Q: The target is a Pseudomonas histidine kinase, possibly just one domain of it: MTSQRQDLSQQWLALLNDERALLLHAGQHHKKLVDEANALHRAQIINQAELGDLLEQADGALAYAVEALLDEGYGE

The starting binder is a nanobody, numbered sequentially along its chain: QVQLQESGGGLVQAGGSLRLSCAASGNTSSIFYMGWYRQAPGKEREFVAGIYDTITRYADSVKGRFTISRDNAKNTVYLQMNSLKPEDTAVYYCAALDDDRPRAYWGQGTQVTVSS

A: All structures and binding outcomes here are computed predictions, not measurements.

Q: Is predicted binding lower or higher after L97→V and D100→Y in the binder's CDR3?

A: Higher, so this design becomes the baseline. L97 lies against target V66, L69 and L70, while the smaller valine keeps only L70. D100 grazes target H25 and Q28, and tyrosine finds no steady partner. Elsewhere, binder Y37 gains a hydrogen bond to target E67, and binder A95 meets L70. The binder may seat better, but neither change can be credited alone.

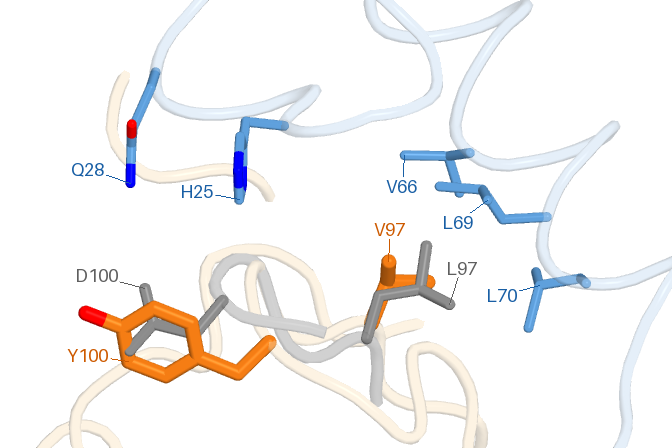
L97→V and D100→Y near target H25, Q28, V66, L69 and L70, with old side chains gray, new ones orange and target residues blue. The close-ups each come from a single predicted structure, whose polar contacts are dashed; only those that persist from model to model count as bonds in the text.

Q: With A95→S and P102→V in CDR3, would the binder hold on more firmly?

A: No, far less firmly in the prediction, so both are dropped. Serine still touches target L70, and position 102 goes from brushing target G75 to brushing L23, L24 and L69. These contacts explain little. A hydroxyl beside leucine, or losing proline's rigidity, could be costly.

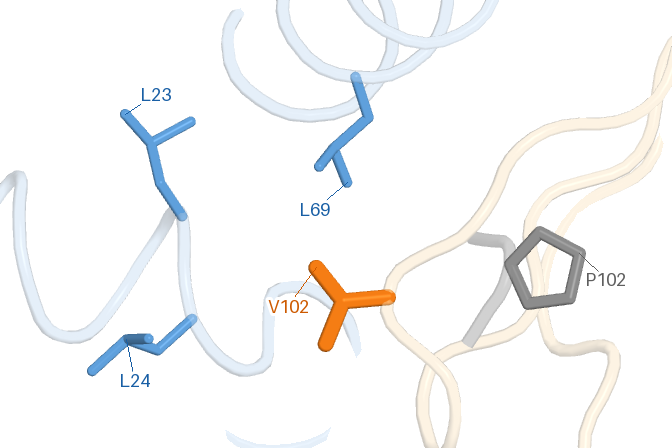
P102→V near target L23, L24 and L69, with the old binder laid onto the new pose.

Q: Where does R103→I, in CDR3, land relative to the baseline?

A: Below it in predicted binding. Arginine rests on target L24 and hydrogen-bonds to its backbone. Isoleucine has no side-chain donor and makes no lasting contact, which suggests this spot needs reach and a polar tip.

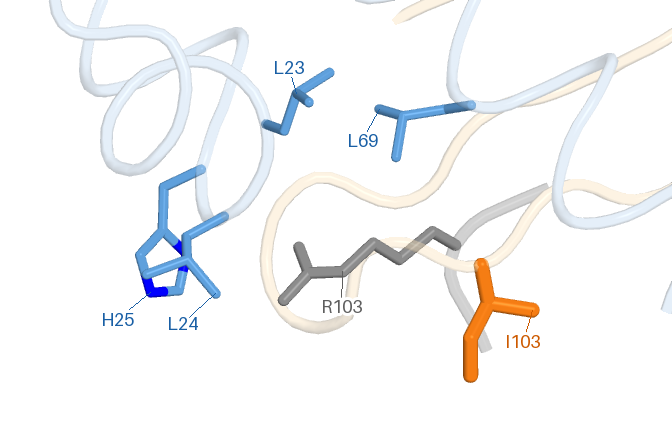
R103→I beside target L23, L24, H25 and L69.

Q: Would V97→M and D99→E in CDR3 make binding worse or better?

A: Much worse, by prediction: the binder has no reliable placement, so new contacts cannot be read. In the baseline, V97 touches target L70, while D99 bonds through its backbone to target H25 and hydrogen-bonds to the backbone of A26, G27 and Q28. Glutamate keeps the charge but may overshoot, or methionine may crowd the helix.

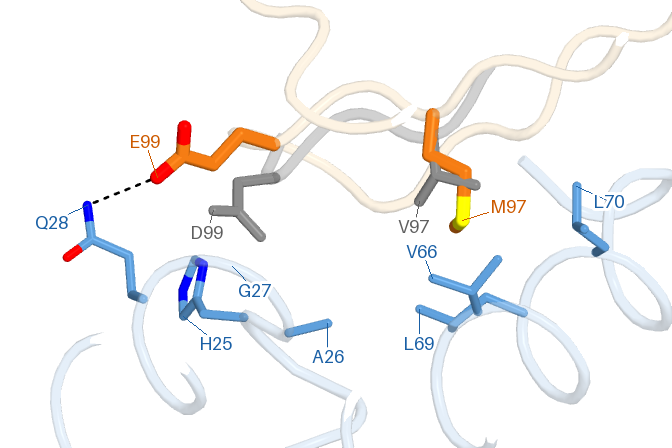
D99→E and V97→M with target H25 to Q28, V66, L69 and L70.

Q: Is predicted binding lower or higher after R57→L in CDR2 and R103→K in CDR3?

A: Far lower, and the model cannot settle on a pose. Binder R57 normally lies against target A63, and R103 bonds to the backbone of target L24. Leucine removes a charge and lysine shortens a donor, but this design cannot separate their effects.

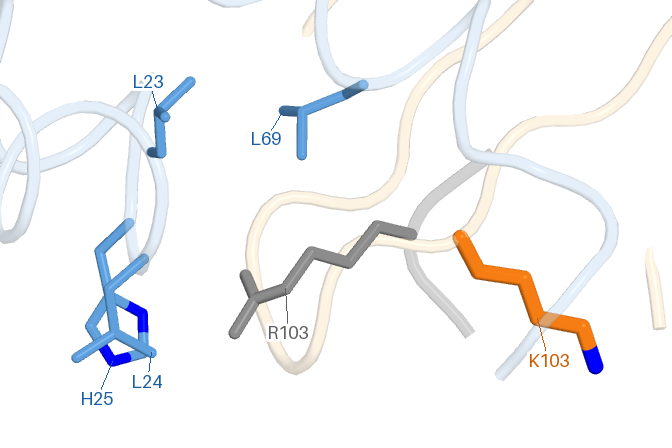
R103→K beside target L23, L24, H25 and L69.

Q: Would Y52→W in CDR2 give a firmer hold?

A: No, the predicted hold is about as firm as before, and the baseline stays. Tyrosine covers target L62, A63 and V66, whereas tryptophan covers D59 and L62. The larger ring seems merely to trade one patch of helix for another.

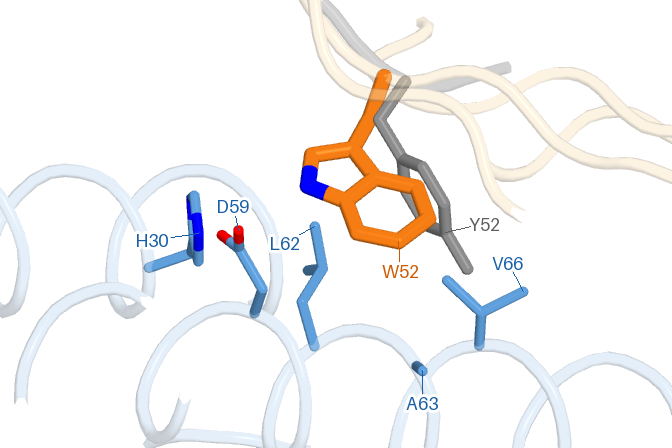
Y52→W among target H30, D59, L62, A63 and V66.

Q: Where does A95→M, at the base of CDR3, land?

A: Far below the baseline in the prediction, with no dependable pose. Alanine's methyl group already meets target L70, so there is probably no room for a long side chain, even a hydrophobic one.

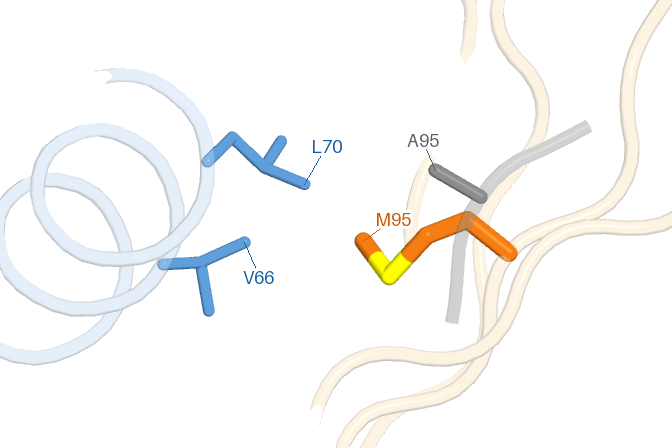
A95→M near target V66 and L70.

Q: Would Y52→T together with R103→K make the binder worse or better?

A: Better, as predicted, and both enter the baseline. Threonine gives up tyrosine's packing on the helix and only skims target L62. Lysine hydrogen-bonds to the backbone of target L23 as well as L24, and binder Y100 gains a hydrogen bond to target Q28. Neither change is isolated, but lysine evidently can fit, which casts suspicion on R57→L in the earlier pairing.

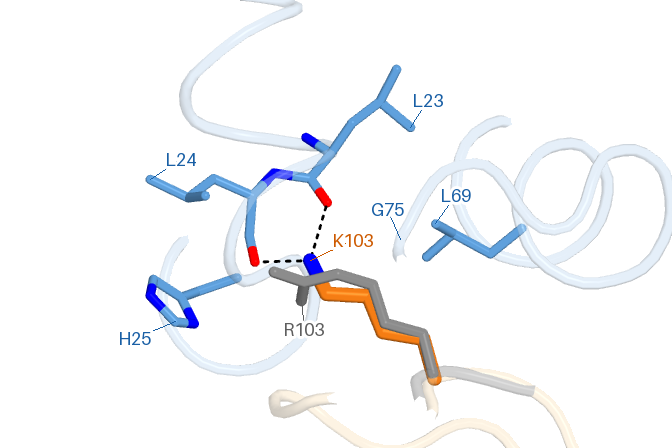
R103→K with target L23, L24, H25, L69 and G75.

Q: Is predicted binding lower or higher after A96→T and D99→T in CDR3?

A: Far lower, with no trustworthy pose. A96 has only a glancing contact with target L70, while D99 grips the target backbone from H25 to Q28. Losing that carboxylate looks the likelier cause, though added bulk at 96 could contribute.

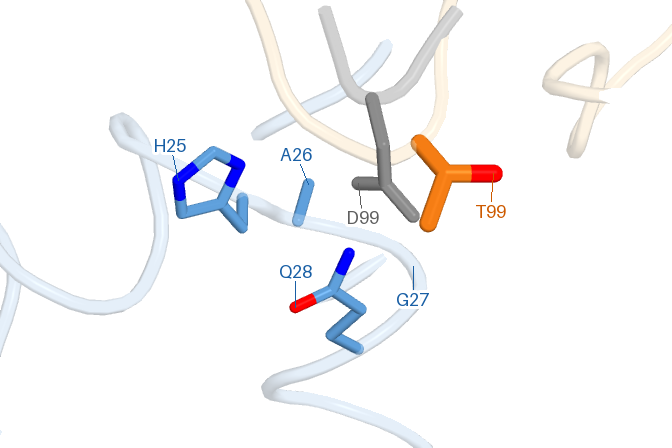
D99→T by target H25 to Q28, with the variant laid onto the earlier design's pose.

Q: Would D99→T alone hold the target more firmly than the baseline does?

A: No, far less firmly by prediction, and again the pose is uncertain. This change is therefore sufficient for the loss. Aspartate's carboxylate suits the backbone NH groups at the start of a target helix, and a neutral, branched threonine probably cannot cap them as well.

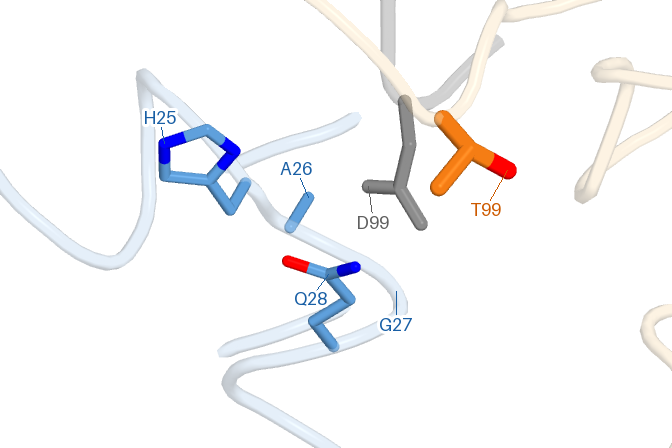
D99→T beside target H25, A26, G27 and Q28.

Q: Where does Y33→L in CDR1 land?

A: Far below the baseline, with no convincing predicted pose. Tyrosine rests against target V66. Leucine is hydrophobic too, so the ring's shape or its hydroxyl seems to matter.

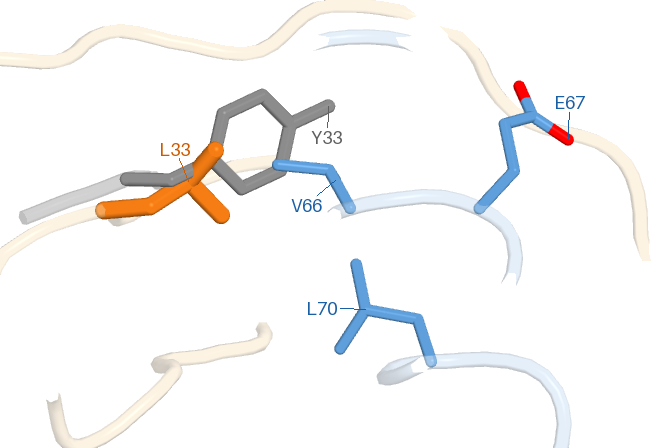
Y33→L near target V66, E67 and L70.

Q: Would D99→T with A104→S in CDR3 be worse or better?

A: Much worse in the prediction, and the binder is not placed reliably. Serine puts a hydroxyl where alanine meets target L70. Since D99→T is so damaging by itself, we learn only that serine does not rescue it.

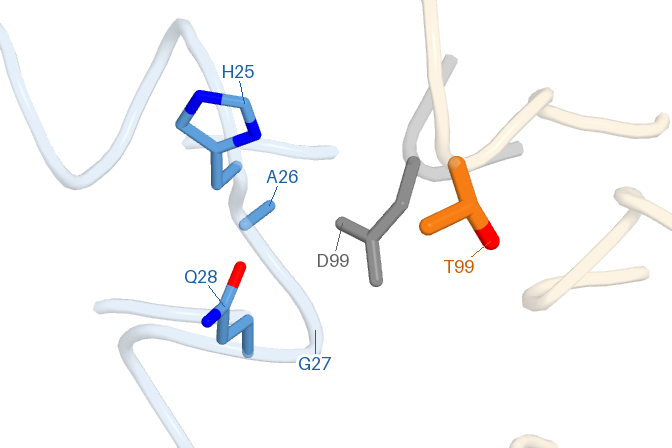
D99→T against target H25 to Q28.

Q: Is predicted binding lower or higher after Y33→F in CDR1 and R101→G in CDR3?

A: Lower. Phenylalanine keeps the contact with target V66, consistent with a ring being useful there. Glycine loses arginine's hydrogen bond to the backbone of target E76, and binder Y100 loses its bond to target Q28. A looser CDR3 could be responsible, but so could the missing tyrosine hydroxyl.

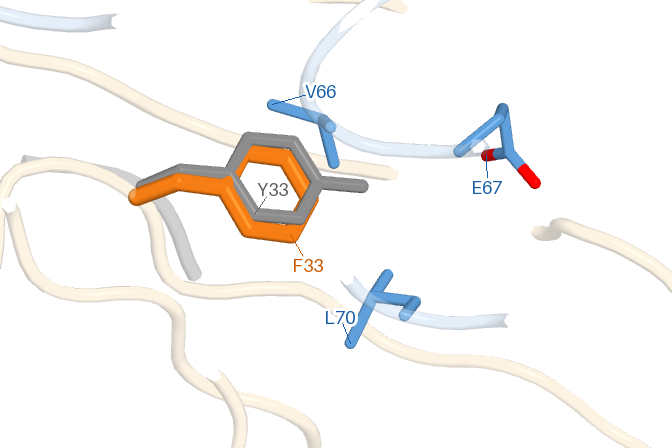
Y33→F near target V66, E67 and L70.

Q: Would T54→R in CDR2 give a firmer hold?

A: Yes, the predicted hold is firmer, and this becomes the baseline. Threonine hardly reaches target H30. Arginine lies along target H30, V34 and L55 and forms a salt bridge with D59. Its long stem and charged tip appear well matched to a hydrophobic patch edged by an acid.

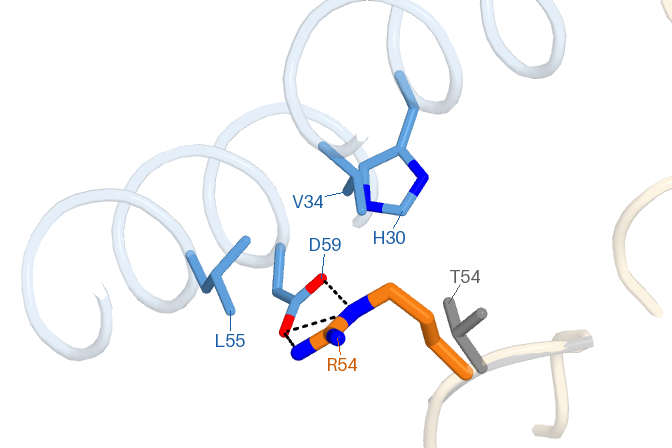
T54→R among target H30, V34, L55 and D59.

Q: Where does the design with F32→V in CDR1 and Y100→L in CDR3 land?

A: On par in predicted binding, so the baseline is kept. F32 spans target A26, G27, L62 and V66, while valine touches only G27. Leucine loses tyrosine's contact with target H25 and its bond to Q28, and binder K103 lets go of target L23. New packing of binder R54 on target D59 and binder V97 on target V66 may compensate, but the contacts do not fully explain the tie.

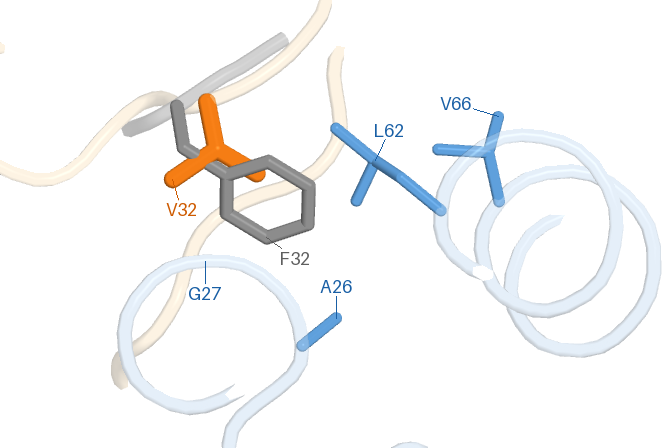
F32→V beside target A26, G27, L62 and V66.

Q: Would F32→W in CDR1 and R57→P in CDR2 be worse or better?

A: Worse, by prediction. Tryptophan touches the same target residues as phenylalanine, but proline loses arginine's contact with target A63. Binder Y37 also parts from target E67. Proline may distort the strand or the larger ring may shift the binder, and this pairing cannot tell us which.

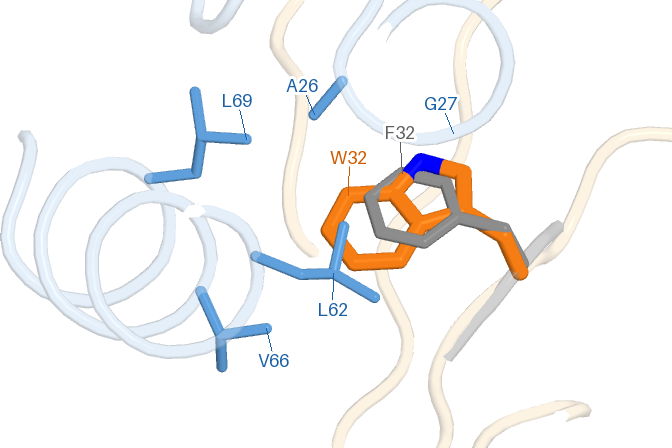
F32→W with target A26, G27, L62, V66 and L69.

Q: Is predicted binding lower or higher after R54→H in CDR2 and V97→T in CDR3?

A: Far lower, with no settled pose. Histidine is shorter and mostly neutral, a poor stand-in for arginine's salt bridge to target D59. Threonine brings a hydroxyl to where valine now touches target L69 and L70. Either could hurt.

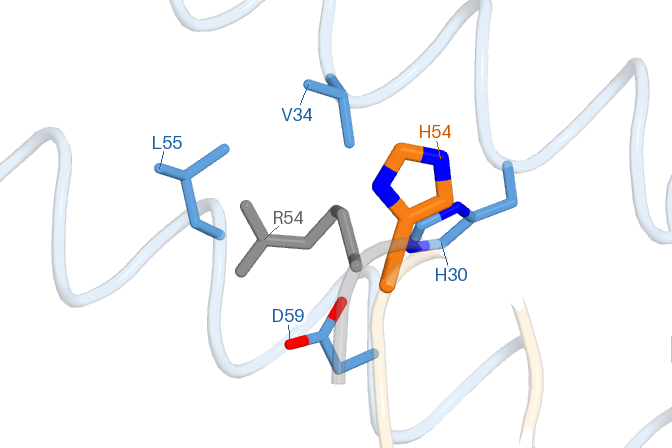
R54→H near target H30, V34, L55 and D59.

Q: With D99→S and K103→M in CDR3, would the binder hold more firmly?

A: No, far less firmly in the prediction. Serine still hydrogen-bonds to the target's A26 to Q28 stretch, mostly through its backbone, but lacks aspartate's charge. Methionine loses lysine's bonds to the backbone of target L23 and L24 and its contact with L69. Binder Y37 also leaves target E67. Weakening both CDR3 anchors together probably explains the drop.

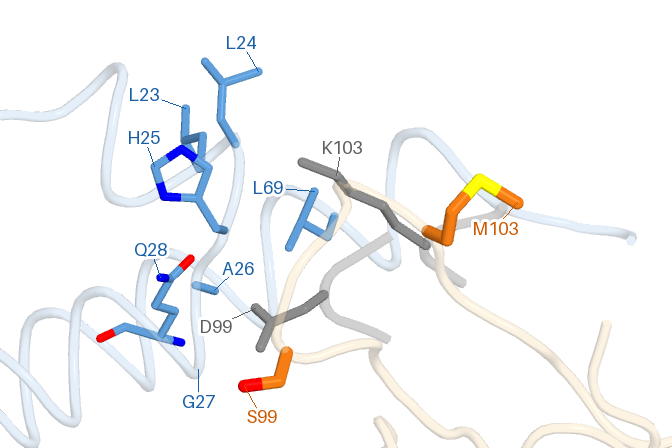
D99→S and K103→M with target L23 to Q28 and L69.

Q: Which design is best overall?

A: The one carrying Y52→T, T54→R, L97→V, D100→Y and R103→K. It has a confidently modelled interface and is predicted to bind far better than the start: QVQLQESGGGLVQAGGSLRLSCAASGNTSSIFYMGWYRQAPGKEREFVAGITDRITRYADSVKGRFTISRDNAKNTVYLQMNSLKPEDTAVYYCAAVDDYRPKAYWGQGTQVTVSS

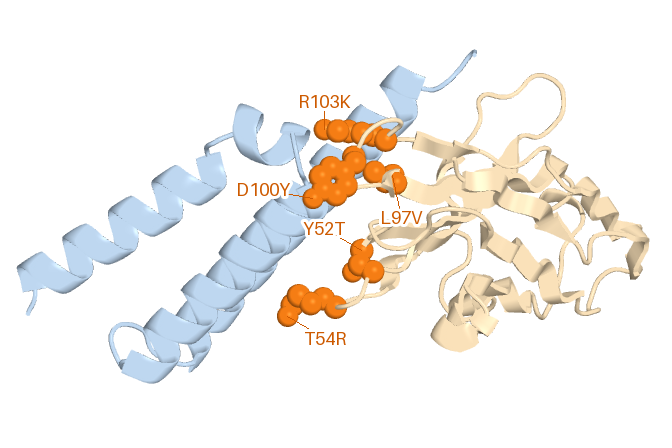
The final complex, with the target pale blue, the binder pale orange and side chains that differ from the start as orange spheres.

Q: What does this target want from a binder?

A: The predictions favor polar anchors around a snug hydrophobic center. The anchors are binder D99 on the target backbone from H25 to Q28, a long, positively charged donor at 103 for the backbone around target L24, and binder R54 reaching target D59. Binder Y37 adds a hydrogen bond to target E67.

In the center, small nonpolar binder residues A95, V97 and A104 meet target L70 alongside framework Y37 and W106, and the ring of binder Y33 covers target V66. Binder positions 32, 52 and 100 appear more forgiving.

The predictions argue against threonine at 99, bulk at 95, leucine at 33 and a nonpolar side chain at 103. Replacing R57, or adding hydroxyls beside target L70, also looks risky, though those changes appear only in combination with others.